Mutating a nanobody against bacterial acylphosphatase

Target, bacterial acylphosphatase: MPTIATRRYLISGMVQGVGFRWFTQAEGNRLGVSGWVRNLPSGQVEAVARGTASQLDAFESMLRQGPDGAFVTDLHFSENSDDLTGLTSFEIRS

Starting nanobody, numbered sequentially along the chain: EVQLVESGGGLVQPGGSLRLSCAASGVTGSVLAMGWFRQAPGKGREFVATHIIKNGNSRTNYADSVKGRFTISRDNAGNSVYLQMNSLRAEDTAVYYCLFVIRDRRSGGKPVMYWGQGTQVTVSS

All structures and binding effects here come from computation, not from measurement.

The binder's V101, in CDR3, has no known contacts because the starting design cannot be placed reliably on the target. What does V101D do to binding?

Prediction: It weakens binding. The variant cannot be placed either, so contacts offer no explanation, though aspartate would be costly to bury if this position needs to be nonpolar. The starting design remains the parent sequence, the best so far, on which each new variant is built and judged.

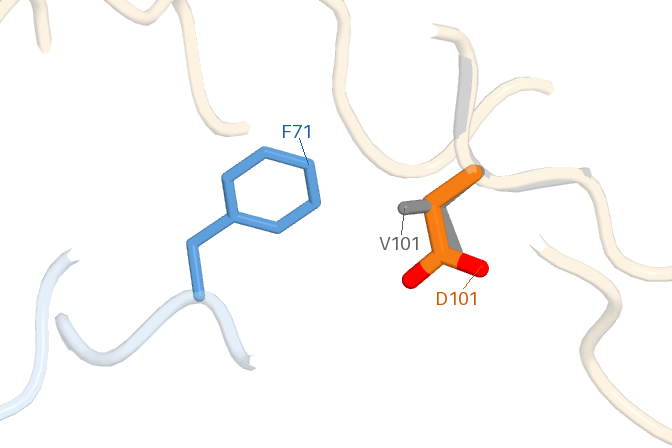
V101D near target F71, with the old binder laid onto the new pose; the old side chain is gray, the new one orange and the target blue. In every panel, a dashed line is a polar contact in that particular model; only those that persist from model to model count as bonds in the text.

The binder's R105, also in CDR3, likewise has no known partner. Is the R105A variant a gain, a loss or neutral for binding?

Prediction: Neutral. A105 makes no lasting contact with the target, and the long, charged arginine appears dispensable here. The mutation is not kept.

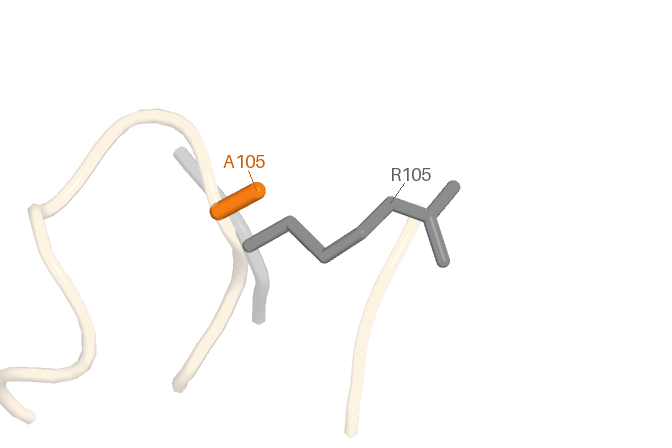
R105A, with no target residue close enough to draw.

The binder's L99 lies in CDR3, its contacts still undefined. Would L99I make the binder worse or better at binding the target?

Prediction: Neither. The binding position stays uncertain, so little can be read into this exchange of similar hydrophobic side chains. L99 stays.

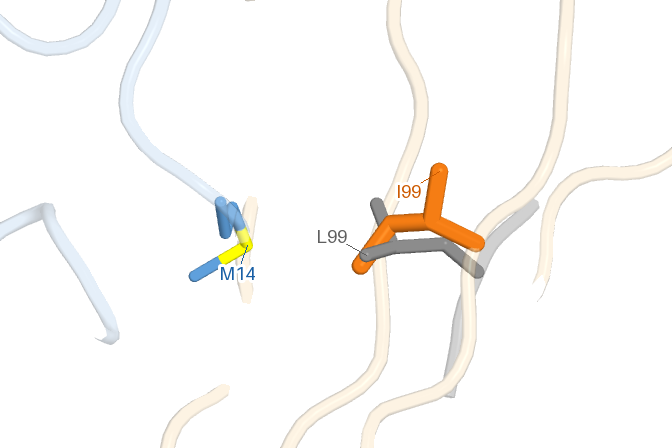
L99I beside target M14.

The binder's T50, in CDR2, also has no assignable contacts. How does T50S affect binding?

Prediction: It strengthens binding. The nanobody now settles into a defined position, with S50 lightly touching target M14 and G69. Serine keeps the hydroxyl and drops a methyl group, which may let this surface approach more closely. The T50S variant becomes the parent sequence.

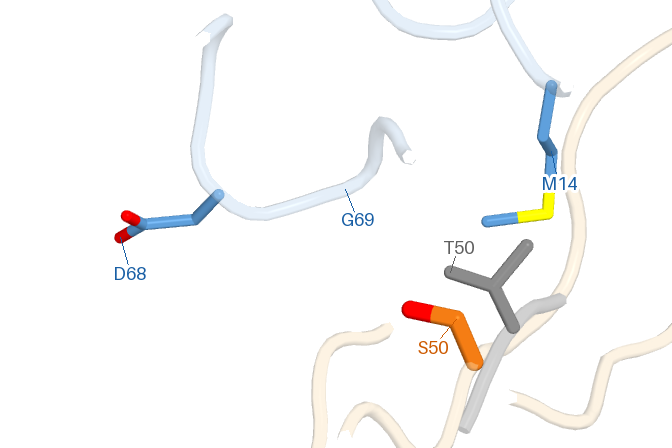
T50S with target M14, D68 and G69.

In CDR3, the binder's P111 rests against target F71 and T73. Is P111G a gain, a loss or neutral?

Prediction: A large loss. The model no longer finds a dependable binding position. Glycine removes both proline's nonpolar ring and its restraint on the backbone, and either could matter in this parent sequence. P111 stays.

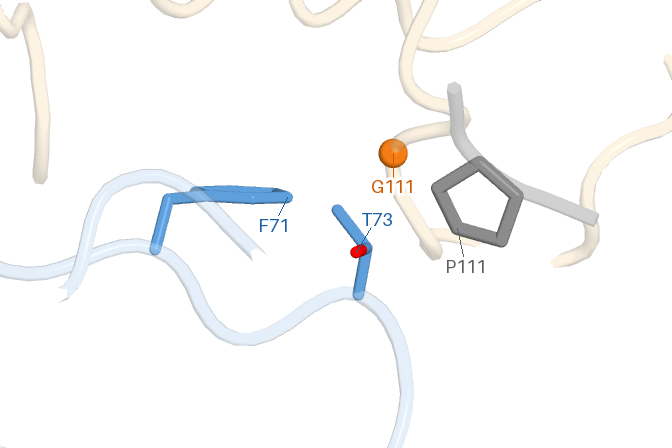
P111G with target F71 and T73.

The binder's I52, in CDR2, packs against target M14, A70 and F71. Would I52Y make binding worse or better?

Prediction: Much worse. The variant has no reliable placement. A tyrosine ring is probably too large for the space among these nonpolar residues, and the mutation is dropped.

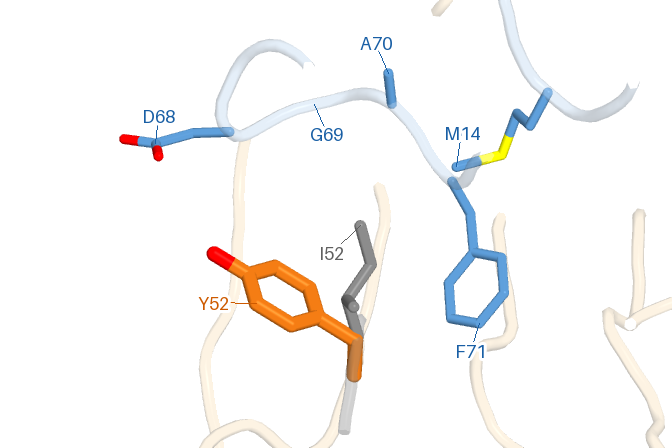
I52Y laid onto the earlier design's pose, with target M14, D68, G69, A70 and F71.

The binder's L32, in CDR1, leans on target F71. What does L32M do to binding?

Prediction: Nothing notable; binding holds steady. M32 also packs against F71, suggesting that either hydrophobic side chain can cover this part of the ring. L32 stays.

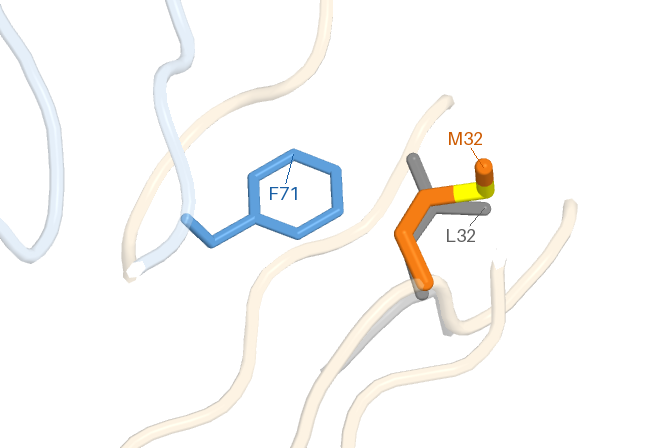
L32M beside target F71.

In the current parent sequence, the binder's V101 in CDR3 sits against target F71. Is V101F a gain, a loss or neutral?

Prediction: A large loss. The arrangement of the complex becomes uncertain. Although aromatic rings often pair well, the space beside F71 seems to suit something as compact as valine, which is retained.

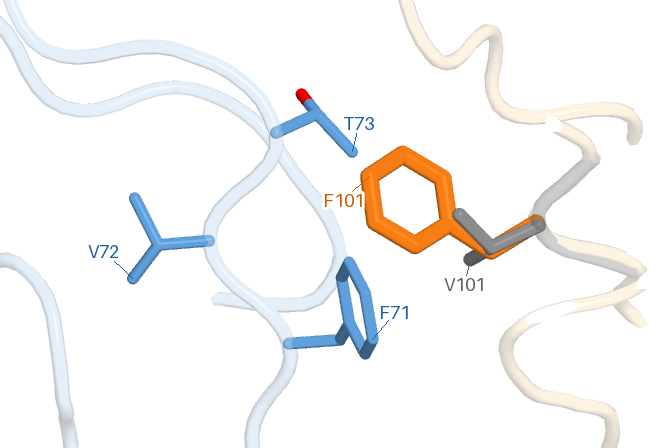
V101F laid onto the earlier design's pose, with target F71, V72 and T73.

The binder's M113, in CDR3, lies across target G13 and M14. Would M113I make binding worse or better?

Prediction: Worse. The model cannot place this variant with confidence. Isoleucine is still hydrophobic, but it branches next to the backbone and may fit poorly against the strand at G13. The mutation is not kept.

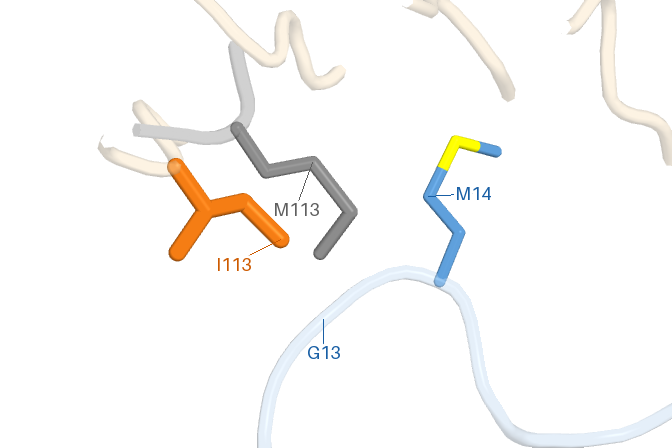
M113I with target G13 and M14.

The binder's K54, in CDR2, hydrogen bonds to the backbone of target Q65. In CDR3, S107 has no regular partner and M113 packs against target G13 and M14. What do K54R, S107G and M113Q together do to binding?

Prediction: They weaken binding. No clear binding position survives. Arginine could disturb the backbone hydrogen bond, glycine could loosen the loop, and glutamine puts a polar group on a nonpolar contact, but these effects cannot be separated. None is kept.

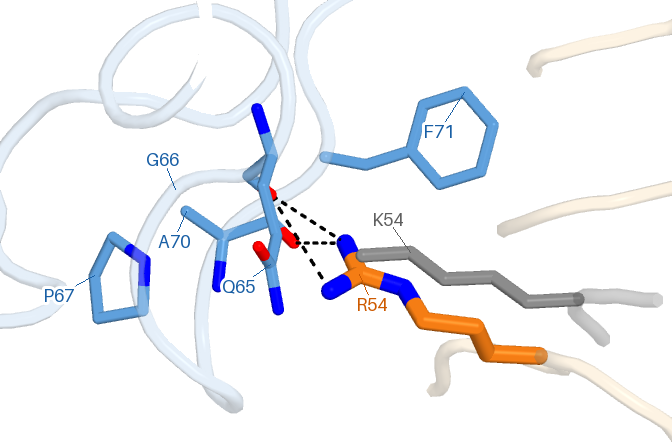
K54R with target Q65, G66, P67, A70 and F71.

The binder's P111 in CDR3 contacts target F71 and T73. Is P111S a gain, a loss or neutral?

Prediction: A loss. S111 still meets T73 but not F71, and the binder's K54 loses its hydrogen bond to the backbone of target Q65. Together with P111G, this suggests that proline helps seat this particular parent sequence, so it stays.

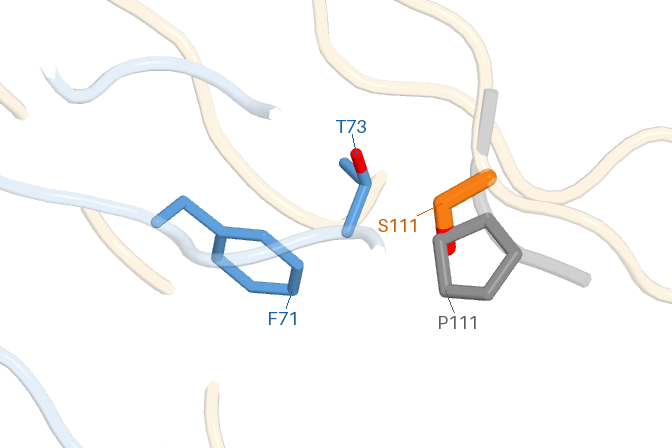
P111S with target F71 and T73.

The binder's I53, in CDR2, makes no consistent contact with the target. Would I53V make binding worse or better?

Prediction: Neither. V53 only grazes target F71, and the position seems too peripheral for one carbon to matter. I53 stays.

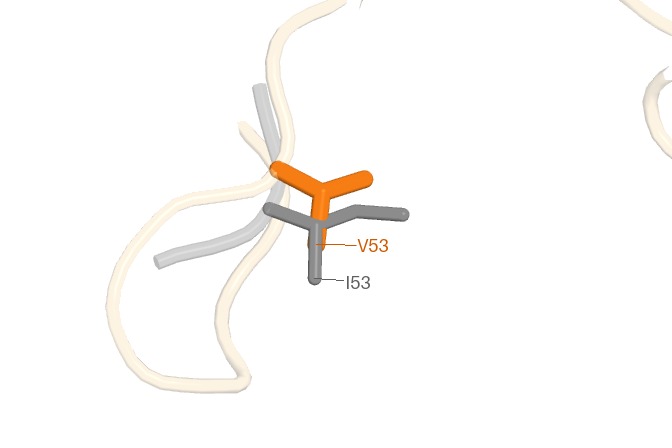
I53V, with no target residue near enough to show.

The binder's V101 in CDR3 packs against target F71. How does V101M affect binding?

Prediction: It weakens binding greatly. The nanobody again lacks a trustworthy placement. With aspartate, phenylalanine and methionine all faring worse, the position appears to need a side chain that is both short and nonpolar. V101 stays.

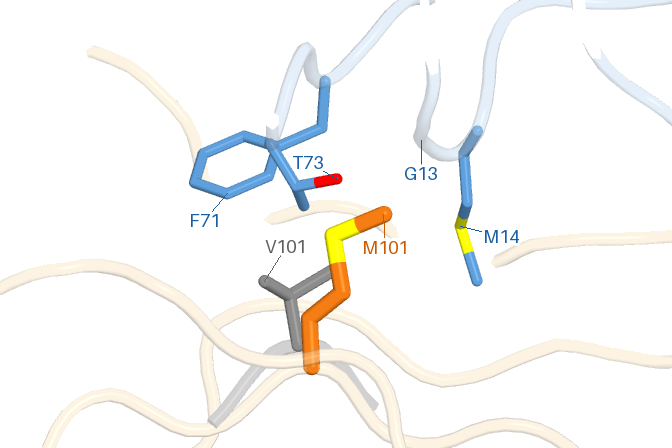
V101M with target G13, M14, F71 and T73.

The binder's I52 in CDR2 contacts target M14, A70 and F71, while in CDR3, P111 contacts target F71 and T73 and M113 contacts target G13 and M14. Is the variant combining I52V, P111G and M113L a gain, a loss or neutral?

Prediction: A gain. V52 packs against M14, G69 and F71, G111 just brushes F71 and T73, and L113 rests on G13. The binder's framework also joins in, with F37 against target Q16 and G43, and F47 against Q16.

The smaller side chains may let the nanobody shift and bring its framework closer. This variant cannot credit any one mutation, but it shows that context matters, since P111G alone was a large predicted loss. All three mutations enter the parent sequence.

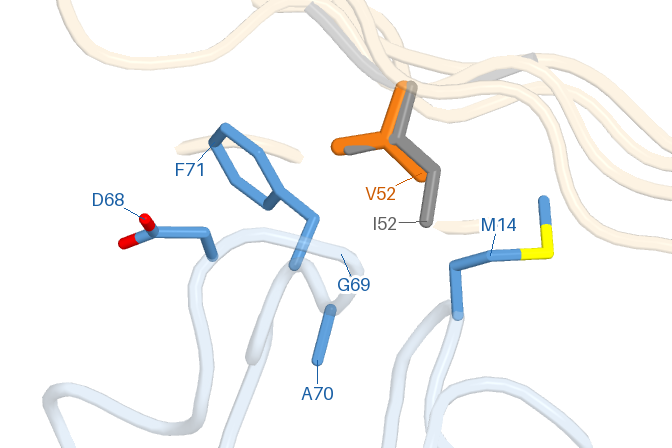
I52V, with the old binder laid onto the new pose, among target M14, D68, G69, A70 and F71.

The binder's R59, in CDR2, packs against target D68 and G69 and forms a salt bridge with D68. Would R59K make binding worse or better?

Prediction: Worse. K59 loses the salt bridge and keeps only a faint contact with G69. Positive charge alone seems insufficient, and arginine's longer reach and broad, flat tip probably suit this loop better. R59 stays.

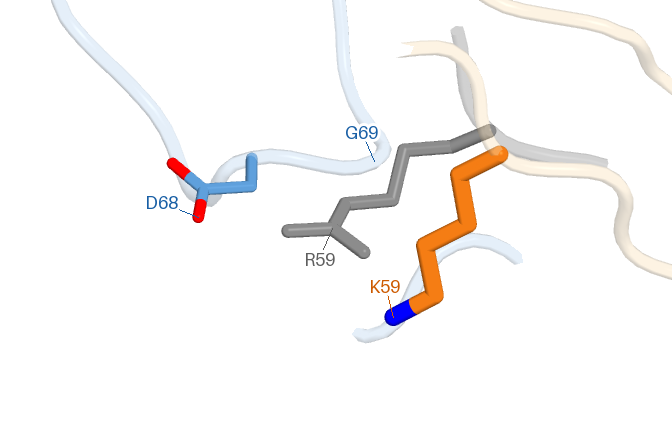
R59K with target D68 and G69.

The binder's S107, in CDR3, has no stable contact with the target. What does S107Y do to binding?

Prediction: Nothing notable. Y107 finds no steady partner either, so the added ring probably lies outside the interface. The mutation is not kept.

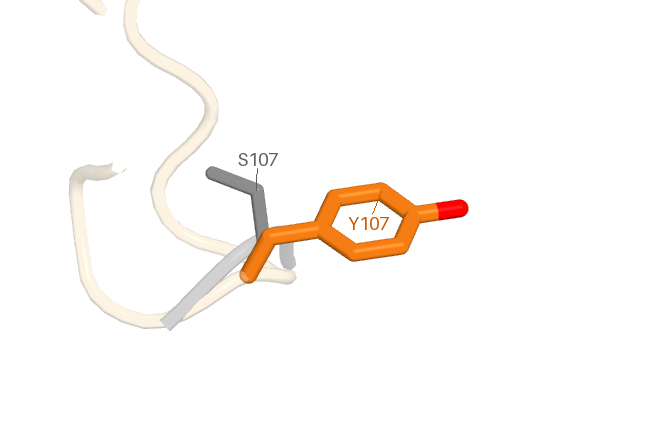
S107Y, with no target residue within drawing range.

The binder's M34, in CDR1, lightly touches target M14. Is M34F a gain, a loss or neutral?

Prediction: A gain. F34 touches M14 just as lightly, so the contacts do not explain the result. This position usually faces a nanobody's core, where a rigid ring might steady the binding loops. M34F joins the parent sequence.

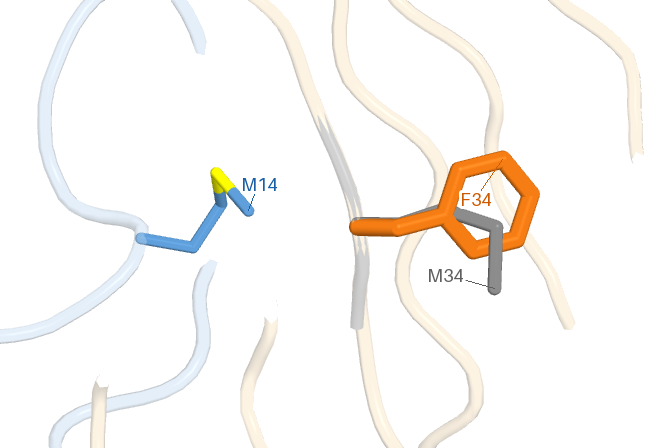
M34F near target M14.

The binder's V52, in CDR2, packs against target M14, G69 and F71. Would V52I make binding worse or better?

Prediction: Much worse. I52 contacts A70 and F71 but loses M14 and G69, while the binder's V101 picks up a contact with M14. One extra carbon appears to shift the fit. This single reversal shows that valine matters in the current parent sequence and, like I52Y, suggests that room is limited. V52 stays.

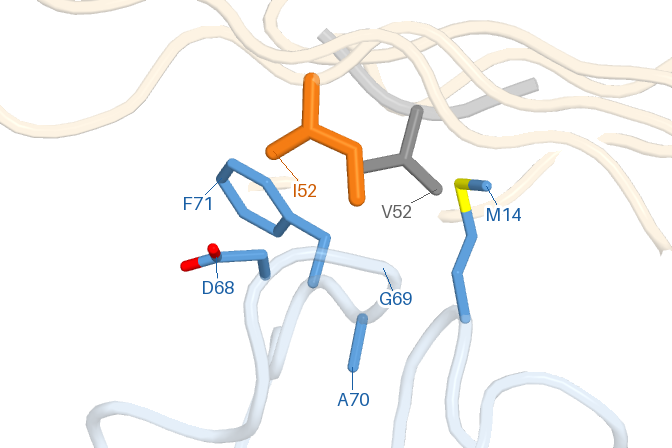
V52I with target M14, D68, G69, A70 and F71.

The binder's G35, in CDR1, grazes target M14. R59 in CDR2 packs against target D68 and G69 and is salt-bridged to D68, and L113 in CDR3 rests on target G13. What do G35R, R59K and L113Y together do to binding?

Prediction: They weaken binding greatly. The model cannot settle on a binding position. R59K was already unfavorable alone, and the bulkier residues at 35 and 113 may crowd target G13 and M14, though their shares are unknown. None is kept.

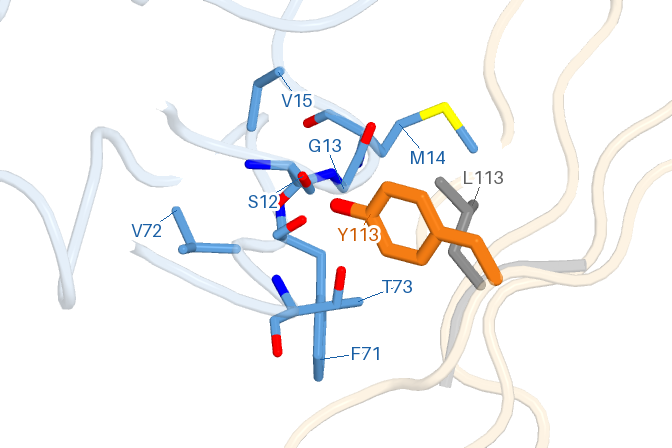
L113Y laid onto the earlier design's pose, with target S12, G13, M14, V15, F71, V72 and T73.

The best design carries M34F, T50S, I52V, P111G and M113L. It is predicted to bind far better than the start, with moderate confidence in the modelled interface.

Final sequence: EVQLVESGGGLVQPGGSLRLSCAASGVTGSVLAFGWFRQAPGKGREFVASHVIKNGNSRTNYADSVKGRFTISRDNAGNSVYLQMNSLRAEDTAVYYCLFVIRDRRSGGKGVLYWGQGTQVTVSS

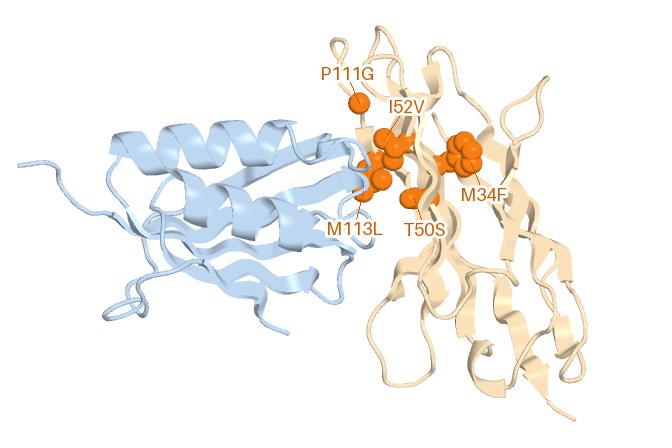
The final complex, with the target pale blue, the binder pale orange and side chains that differ from the start as orange spheres.

The predictions favor a binder that covers target M14 and F71 with modestly sized, mostly nonpolar side chains. The binder's S50, V52 and L99 meet M14, while L32, V52 and V101 meet F71, with V101 also reaching T73. Serine is preferred to threonine at 50, and valine is favored at 52 and 101. Phenylalanine is favored at 34, perhaps indirectly. L113 covers target G13, but it and G111 are supported only in combination with V52.

Around this patch, the models favor arginine at binder position 59 for the salt bridge to target D68, and they place K54 in hydrogen bonds with the backbone of target Q65, P67 and A70. The framework adds contacts that were never tested by mutation: F37 with target Q16 and G43, F47 with Q16 and G17, N61 with V18, and a backbone-to-backbone hydrogen bond from R45 to P41.

The predictions argue against extra bulk at binder positions 52 and 101, aspartate at 101, isoleucine at 113, lysine at 59, and replacing P111 on its own. The mutations tried at 32, 53, 99, 105 and 107 make little predicted difference. Overall, the models favor a close, compact fit over M14 and F71, bordered by polar contacts to the target loop around D68.